# Designing a minibinder for a MarR family regulator

The target was a DNA-binding MarR family transcriptional regulator from Pseudomonadota.

Target sequence: MIKDQSWLTDASPCCATAMRKASRRLTQFYDDALAYSGIRSTQYAILAELNRRPMFPPTMQELADVMVMDRSALGHNLRPLERDGLLTLRQSNSDRRRRHVVLTQKGTEKAREAEQLWRTAQNRFVALFGEPNAAELRATLLEIAYDDRLSTLKY

Starting minibinder sequence: SDADLERDLRRVDETRRRAIAAYWPFFQAEIVADSVEAAGGRRFAPARRRHRAHLERQLRRLRAAFRIFMRAVRKLRRRYERRGIPFDLEEVLQ

Folding the sequences together gives this model.
Amino acid sequence: MIKDQSWLTDASPCCATAMRKASRRLTQFYDDALAYSGIRSTQYAILAELNRRPMFPPTMQELADVMVMDRSALGHNLRPLERDGLLTLRQSNSDRRRRHVVLTQKGTEKAREAEQLWRTAQNRFVALFGEPNAAELRATLLEIAYDDRLSTLKY
Amino acid sequence: SDADLERDLRRVDETRRRAIAAYWPFFQAEIVADSVEAAGGRRFAPARRRHRAHLERQLRRLRAAFRIFMRAVRKLRRRYERRGIPFDLEEVLQ
């Protein structure tokens, strides 16, 4: 007879807690590798995202959606990058209510520099965790991150 | 007429905004599809099919929006030509 999980095994893993713990550990791991770049892994992720498709700079909301961040958290992350000249916020001539996040040449160069350090961390993580395991993990996490059923609706 | 030129300019701007709005869902779909492709293995075969199909749908939507934008640009360019004004798309979009 298969026994139901007891209250002791009902400390059953909360998926959100497990992800947060893993996120904290990996953030530190990647931040350490990026230290010489002068930016943290979260900042690198923003610059890399902008560098991926530079011809259509995102609005603040579009970038927030892609990064899976609320607007205020994104704003706080963008402020030091803008101060350092790595990106700018540009208003559209046709719609002054819209601000686009534009990667500068300096920002592009910083993203390339940081990518080399990021690649070192990525290779070390893959070596420690196992290449098939790392690929499956990334696929699962990205499916979760962009699953519309999780982002919105009880209606 | 000047009203026609203004209408054509507004149409280029509107269709450009719609194309940009279609780009970001396509980009998100591409990230997931690429990731699931890299995972490999039979375990992910259903996910690969789903995300390929979704990516193809988003690409079709993006291509359609871009086609409409380019049609608007060609119409605006012809109007510039009839008026003897040099056409520079980058300048128009600023």

All structures and outcomes described here were computed predictions, not measurements.

## Design 1: His51Gln

Once His51Gln was made in its second helix, the binder was predicted to grip the target about as tightly as the starting design, which remained the running best. The starting design had no reliably modelled position on the target. Gln51 formed a hydrogen bond to target Glu143, but this brought no clear advantage.

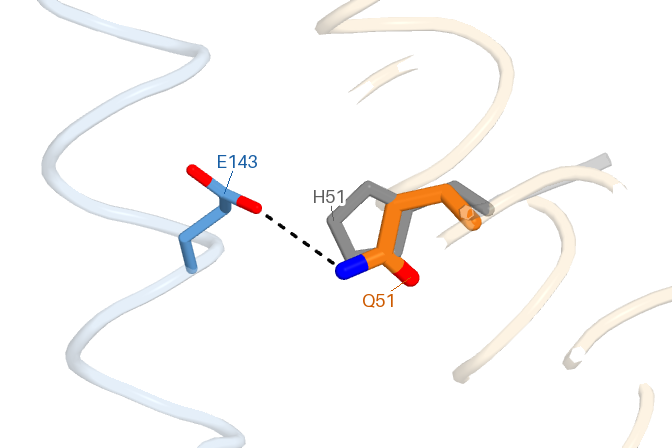
His51Gln and target Glu143, with the old side chain in gray, the new one in orange and the target residue in blue. Only one of the repeated predictions is pictured each time, with dashes for its possible hydrogen bonds; some don't hold up in repeat predictions, and the text doesn't count them.

## Design 2: Ala39Met

With Ala39Met in the first helix, the binder underperformed the running best in the prediction, and alanine was kept. Methionine needs much more room than alanine, but neither version could be placed reliably on the target, so the contacts offered no explanation.

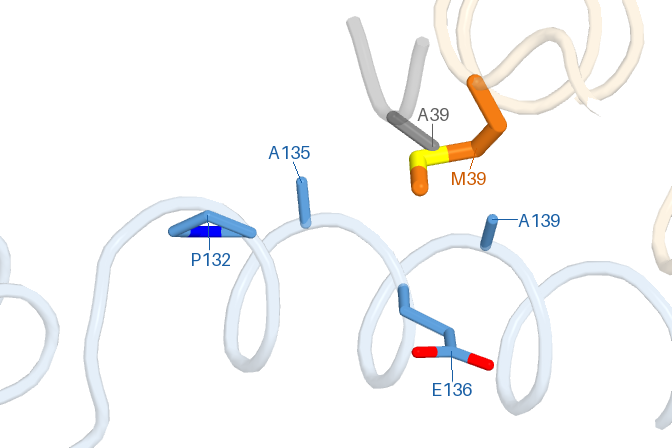
Ala39Met with target Pro132, Ala135, Glu136 and Ala139.

## Design 3: Ala21Gly

Under Ala21Gly, the predicted interaction with the target was essentially unaffected. The edit removed a methyl group from the first helix, leaving a glycine that only grazed target Glu62. It was not carried forward.

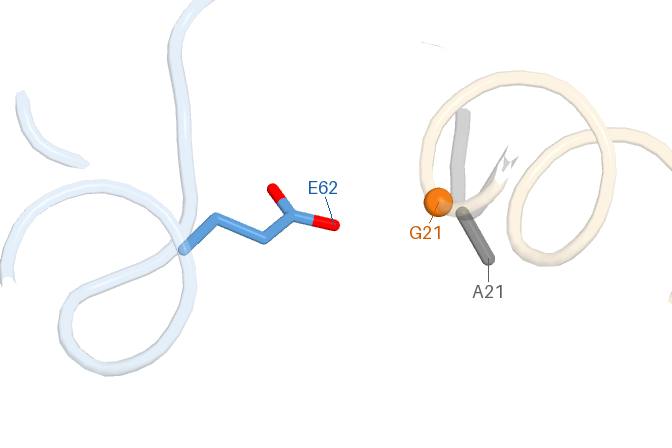
Ala21Gly with target Glu62.

## Design 4: Val32Met

All told, the Val32Met variant was predicted to bind much as the running best did. The longer side chain reached from the first helix to lie against target Leu142, Glu143 and Tyr146. Flexible methionine generally suits leucine and aromatic neighbours, yet this packing gave no clear gain, and valine stayed.

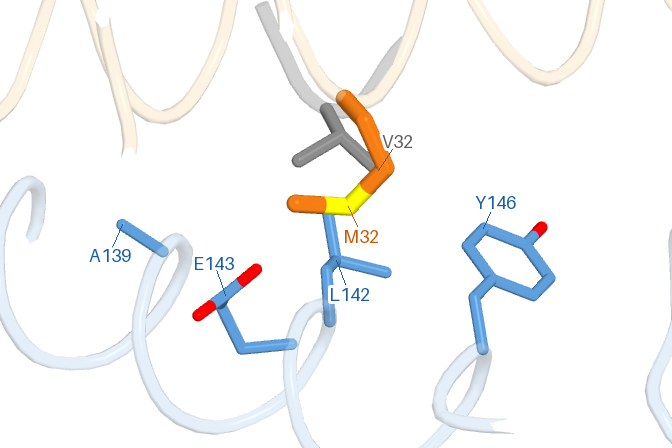
Val32Met with target Ala139, Leu142, Glu143 and Tyr146.

## Design 5: Ser35Gln, Val36Lys and Gln94Ala

Together, Ser35Gln, Val36Lys and Gln94Ala were expected to lower affinity, and none was kept. They put a longer polar side chain and a positive charge into the first helix and shortened the binder's last side chain. There was no dependable binding arrangement before or after, and the loss could not be assigned to any one edit.

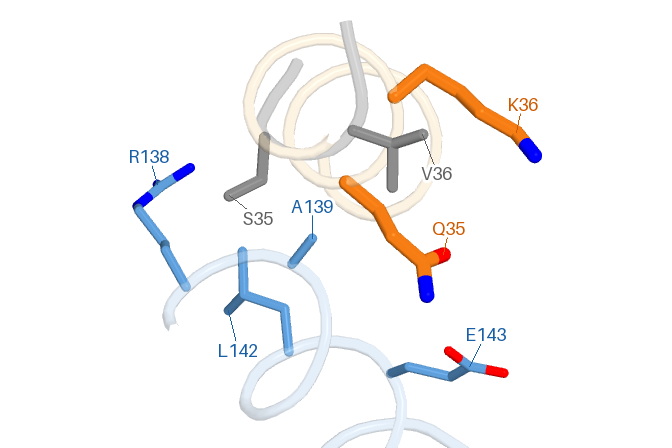
Ser35Gln and Val36Lys with target Arg138, Ala139, Leu142 and Glu143.

## Design 6: Phe27Met

Once Phe27Met was made, the modelled grip was about as tight as that of the running best. Exchanging an aromatic ring for a flexible chain kept this first-helix position nonpolar, and the binder's placement remained uncertain. The starting design was retained.

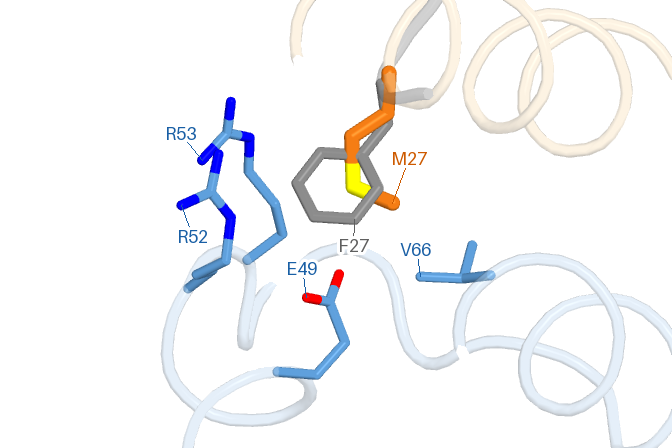
Phe27Met with target Glu49, Arg52, Arg53 and Val66.

## Design 7: Phe27Arg

With Phe27Arg, the binder was predicted to outperform the running best by a wide margin. Where the phenylalanine version had no settled placement, Arg27 rested against target Glu49 and Arg52 and formed a salt bridge with Glu49.

Neither phenylalanine nor methionine can pair with a carboxylate in this way, which suggested that the positive charge mattered. Its benefit apparently outweighed any repulsion from the nearby target Arg52. This design became the running best.

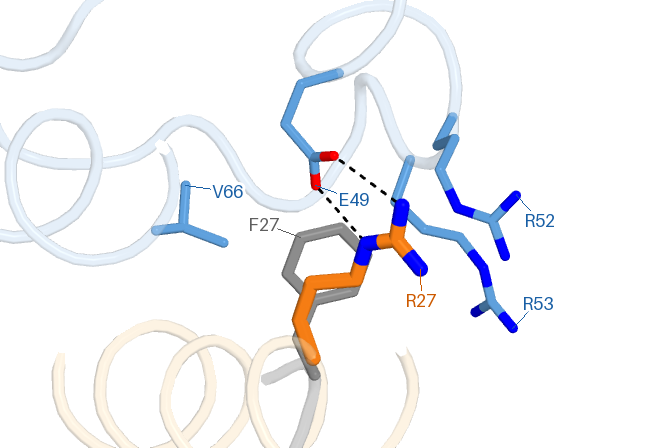
Phe27Arg with target Glu49, Arg52, Arg53 and Val66.

## Design 8: Arg17Gln

Under Arg17Gln, interaction with the target was predicted to be favoured, and the edit joined Arg27 in the running best. Arg17, in the first helix, had hydrogen-bonded to target Ser94, whereas Gln17 bonded to target His100.

Other binder residues gained contacts too: Asp13 hydrogen-bonded to the backbone of target Ser94, Ile20 settled against target His100, and Tyr23 hydrogen-bonded to target Arg53. The shorter, neutral side chain may have let this whole stretch of helix sit more snugly.

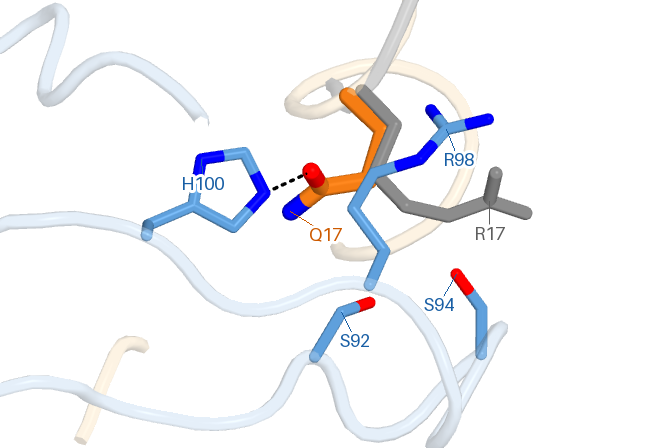
Arg17Gln with target Ser92, Ser94, Arg98 and His100.

## Design 9: Gln28Arg

Overall, the Gln28Arg variant showed little difference in predicted binding, and glutamine stayed. Gln28, in the first helix, had lain against target Val66 and Tyr146. Arginine kept the tyrosine contact, lost the valine and formed a salt bridge with target Asp148. The new charge pair may simply have offset the lost packing.

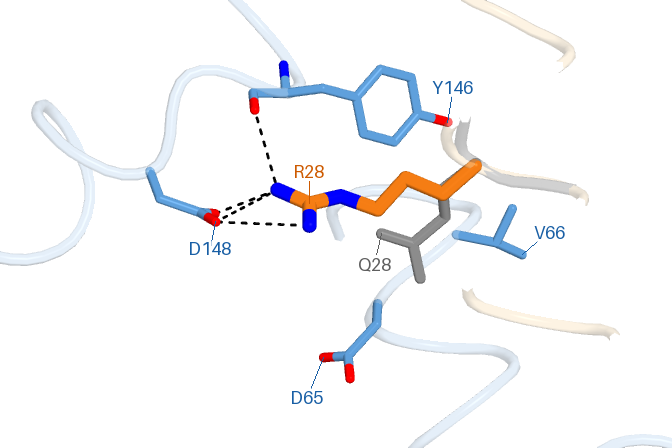
Gln28Arg with target Asp65, Val66, Tyr146 and Asp148.

## Design 10: Arg27His, Glu30Tyr and Ser35Tyr

Arg27His, Glu30Tyr and Ser35Tyr, all in the first helix, were together expected to lower affinity sharply. In the running best, Arg27 and Glu30 formed salt bridges with target Glu49 and Arg53, respectively, while Ser35 touched target Ala139. After the edits, the binder could no longer be placed with confidence.

Loss of the salt bridges was a plausible cause, since histidine is short and mostly neutral and tyrosine is uncharged. The individual effects could not be separated, however, and all the edits were dropped.

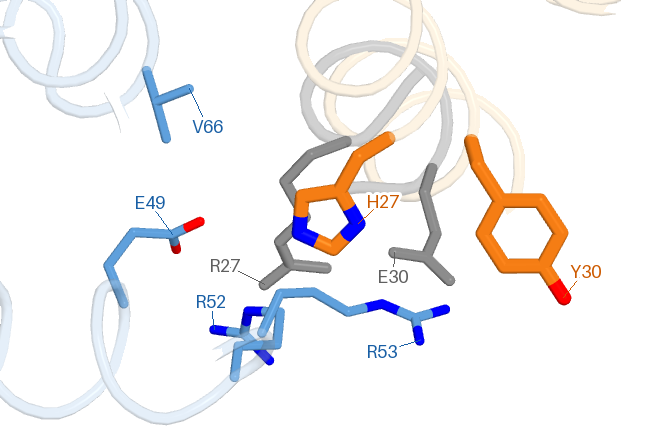
Arg27His and Glu30Tyr with target Glu49, Arg52, Arg53 and Val66.

## Design 11: Arg16His, Gln17Asn and Leu62Phe

Once Arg16His, Gln17Asn and Leu62Phe were made, the binder was predicted to grip the target more tightly, and it became the running best. Arg16 had only brushed target Met55 and Pro57, whereas His16 hydrogen-bonded to the Met55 backbone. Asn17 exchanged glutamine's bond to target His100 for hydrogen bonds to target Ser92 and Ser94, and it leaned on target Arg98. In the second helix, Phe62 lay against target Phe56, as leucine had.

Shorter polar side chains may have matched these target loops better, and an aromatic ring is a reasonable partner for another. Because the edits came together, none could be credited alone.

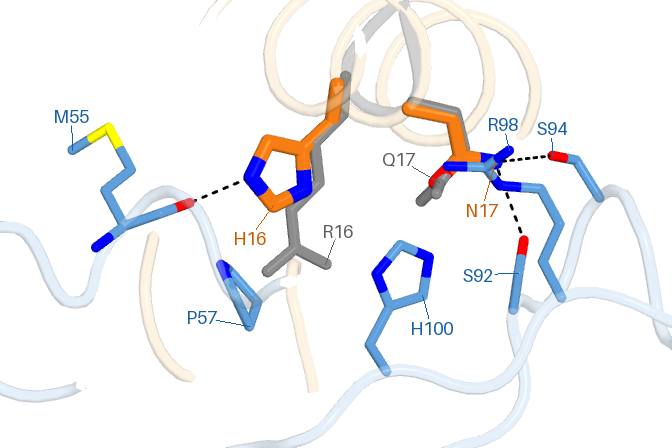
Gln17Asn and Arg16His with target Met55, Pro57, Ser92, Ser94, Arg98 and His100.

## Design 12: Glu30Phe

With Glu30Phe, the binder fell short of the running best in the prediction, so glutamate was kept. Glu30 had formed a salt bridge with target Arg53, while phenylalanine found no lasting contact. Binder Tyr23 also lost its hydrogen bond to that arginine.

Binder Asn17 gained a hydrogen bond to target His100, and binder Gln28 met target Asp65, but these apparently did not compensate. The likely lesson was that target Arg53 was better served by an acidic partner than by a nonpolar ring.

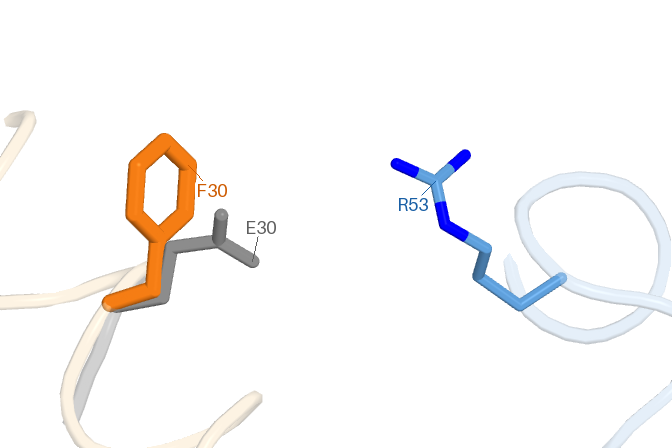
Glu30Phe with target Arg53.

## Design 13: Glu14Ser

Under Glu14Ser, the computed interaction was largely unchanged, and the edit was not kept. Both side chains made only glancing contact with target Ser94, suggesting that this first-helix position contributed little. A new hydrogen bond between the backbone of binder Leu93 and target Arg90 brought no evident benefit.

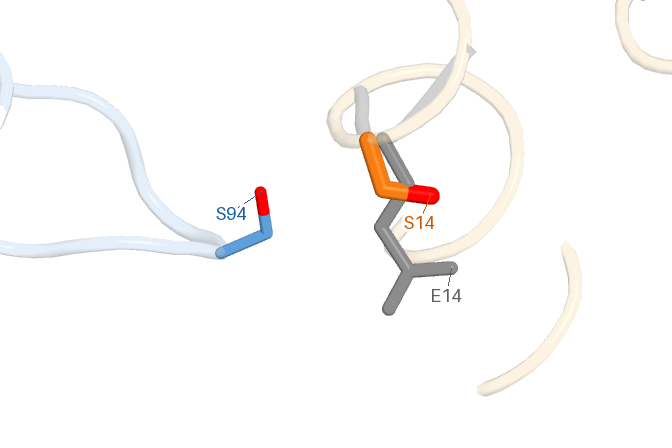
Glu14Ser with target Ser94.

## Design 14: Phe69Gln

On balance, the Phe69Gln variant was predicted to bind about as strongly as the running best. Phe69, in the second helix, had skimmed target Met55, and glutamine similarly skimmed target Phe56. Binder Leu89 meanwhile came to rest on target Met55. Position 69 seemed peripheral enough to tolerate a polar residue, and phenylalanine stayed.

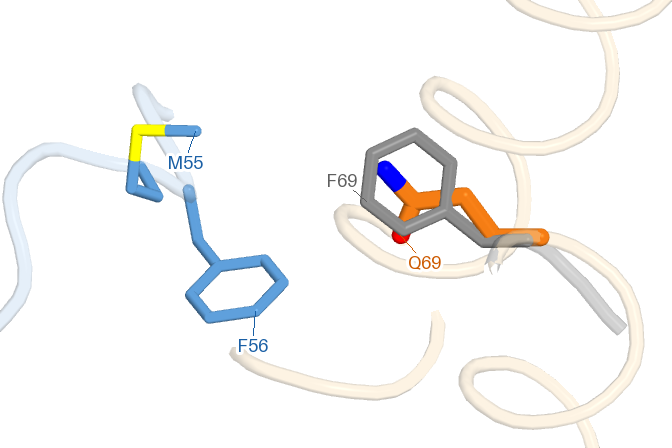
Phe69Gln with target Met55 and Phe56.

## Design 15: Ala21Tyr

Ala21Tyr was expected to leave affinity roughly intact. Despite its large ring and hydroxyl group, tyrosine made only the marginal contact with target Glu62 that alanine had made. The added bulk apparently found nothing useful to fill, and the edit was set aside.

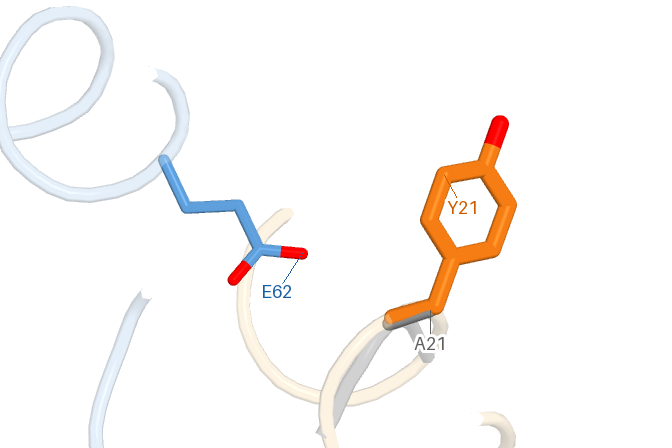
Ala21Tyr with target Glu62.

## Design 16: Ala21Arg

Once Ala21Arg was made, the predicted grip was about the same as that of the running best, which was retained. Alanine had grazed target Glu62, but arginine formed no salt bridge there and instead lay near the like charge of target Arg98. The backbone of binder Leu93 gained a hydrogen bond to target Arg90. Any repulsion was presumably mild or offset.

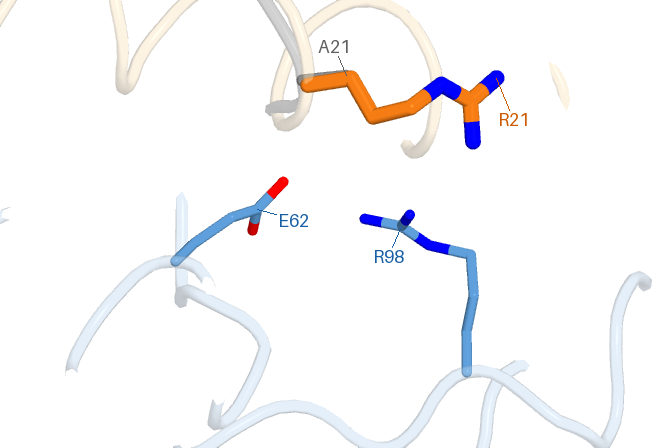
Ala21Arg with target Glu62 and Arg98.

## Design 17: Ala21Gly

With Ala21Gly, this time made in design 11, the binder was predicted to perform like the running best. Glycine, like alanine, scarcely reached target Glu62, although binder Asn17 gained a hydrogen bond to target His100. Alanine stayed. The similar results for glycine, tyrosine and arginine suggested that the interface depended little on this side chain.

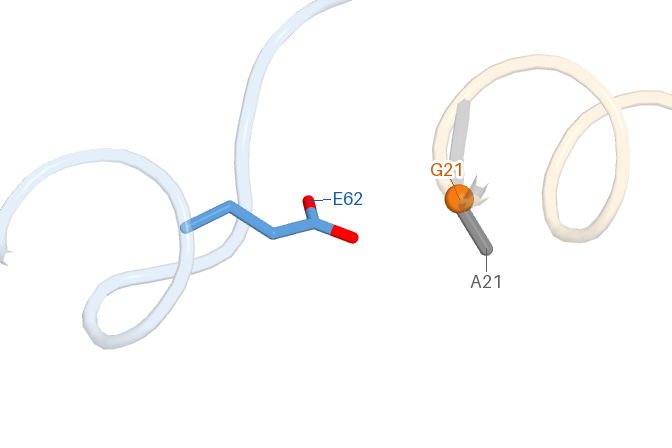
Ala21Gly with target Glu62.

## Design 18: Ser35Asp

Under Ser35Asp, the modelled interaction was neither clearly favoured nor disfavoured, and serine was kept. Ser35 had rested on target Ala139. Aspartate instead lay against target Arg138 and Leu142 and formed a salt bridge with the arginine, while binder Arg43 gained packing against target Glu136. The cost of stripping water from the charged groups may have cancelled their attraction.

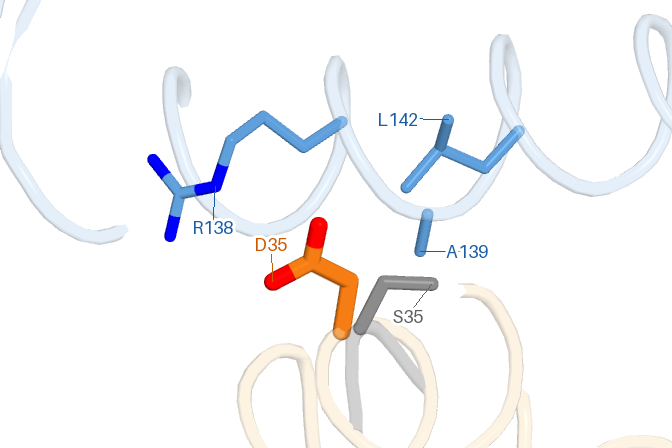
Ser35Asp with target Arg138, Ala139 and Leu142.

## The final design

Design 11 was the best overall. It differed from the start by Arg16His, Arg17Asn, Phe27Arg and Leu62Phe, and was predicted to bind far better, through a confidently modelled interface.

Final sequence: SDADLERDLRRVDETHNRAIAAYWPFRQAEIVADSVEAAGGRRFAPARRRHRAHLERQLRRFRAAFRIFMRAVRKLRRRYERRGIPFDLEEVLQ

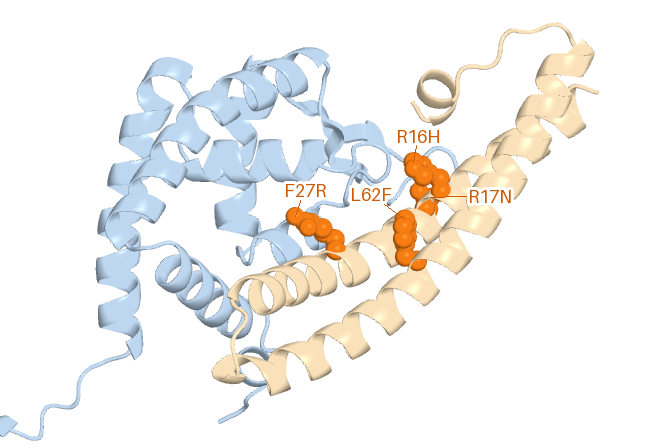
The whole final complex, with the target in pale blue, the binder in pale orange and the side chains that differ from the start as orange spheres.

## What this target wants from a binder

The predictions favoured an interface carried mainly by the binder's first helix. Single edits gave the clearest support to arginine at position 27, paired with target Glu49, and glutamate at 30, paired with target Arg53. At 17, a neutral amide was preferred to arginine. His16, Asn17 and Phe62 were favoured as a group, supplying hydrogen bonds and aromatic packing to the target's loops.

Nonpolar packing surrounded these contacts in the model. Binder Ile20, Tyr23, Phe62 and Phe66 gathered around target Phe56, binder Trp24 lay against target Pro58 and Val66, and binder Ile31 and Val32 met target Tyr146. In the second helix, Arg43 and Arg50 paired with target Glu136 and Glu143. Most of these positions were never varied, so their importance was inferred from structure alone.

The predictions argued against nonpolar side chains at binder positions 27 and 30 and, in the starting sequence, against methionine at 39. The substitutions at 14, 21 and 69 made little difference, as did new salt bridges from 28 and 35. The favoured binder placed complementary charges specifically opposite target Glu49 and Arg53, and offered a compact, neutral hydrogen-bonding side chain near target Ser92, Ser94 and His100.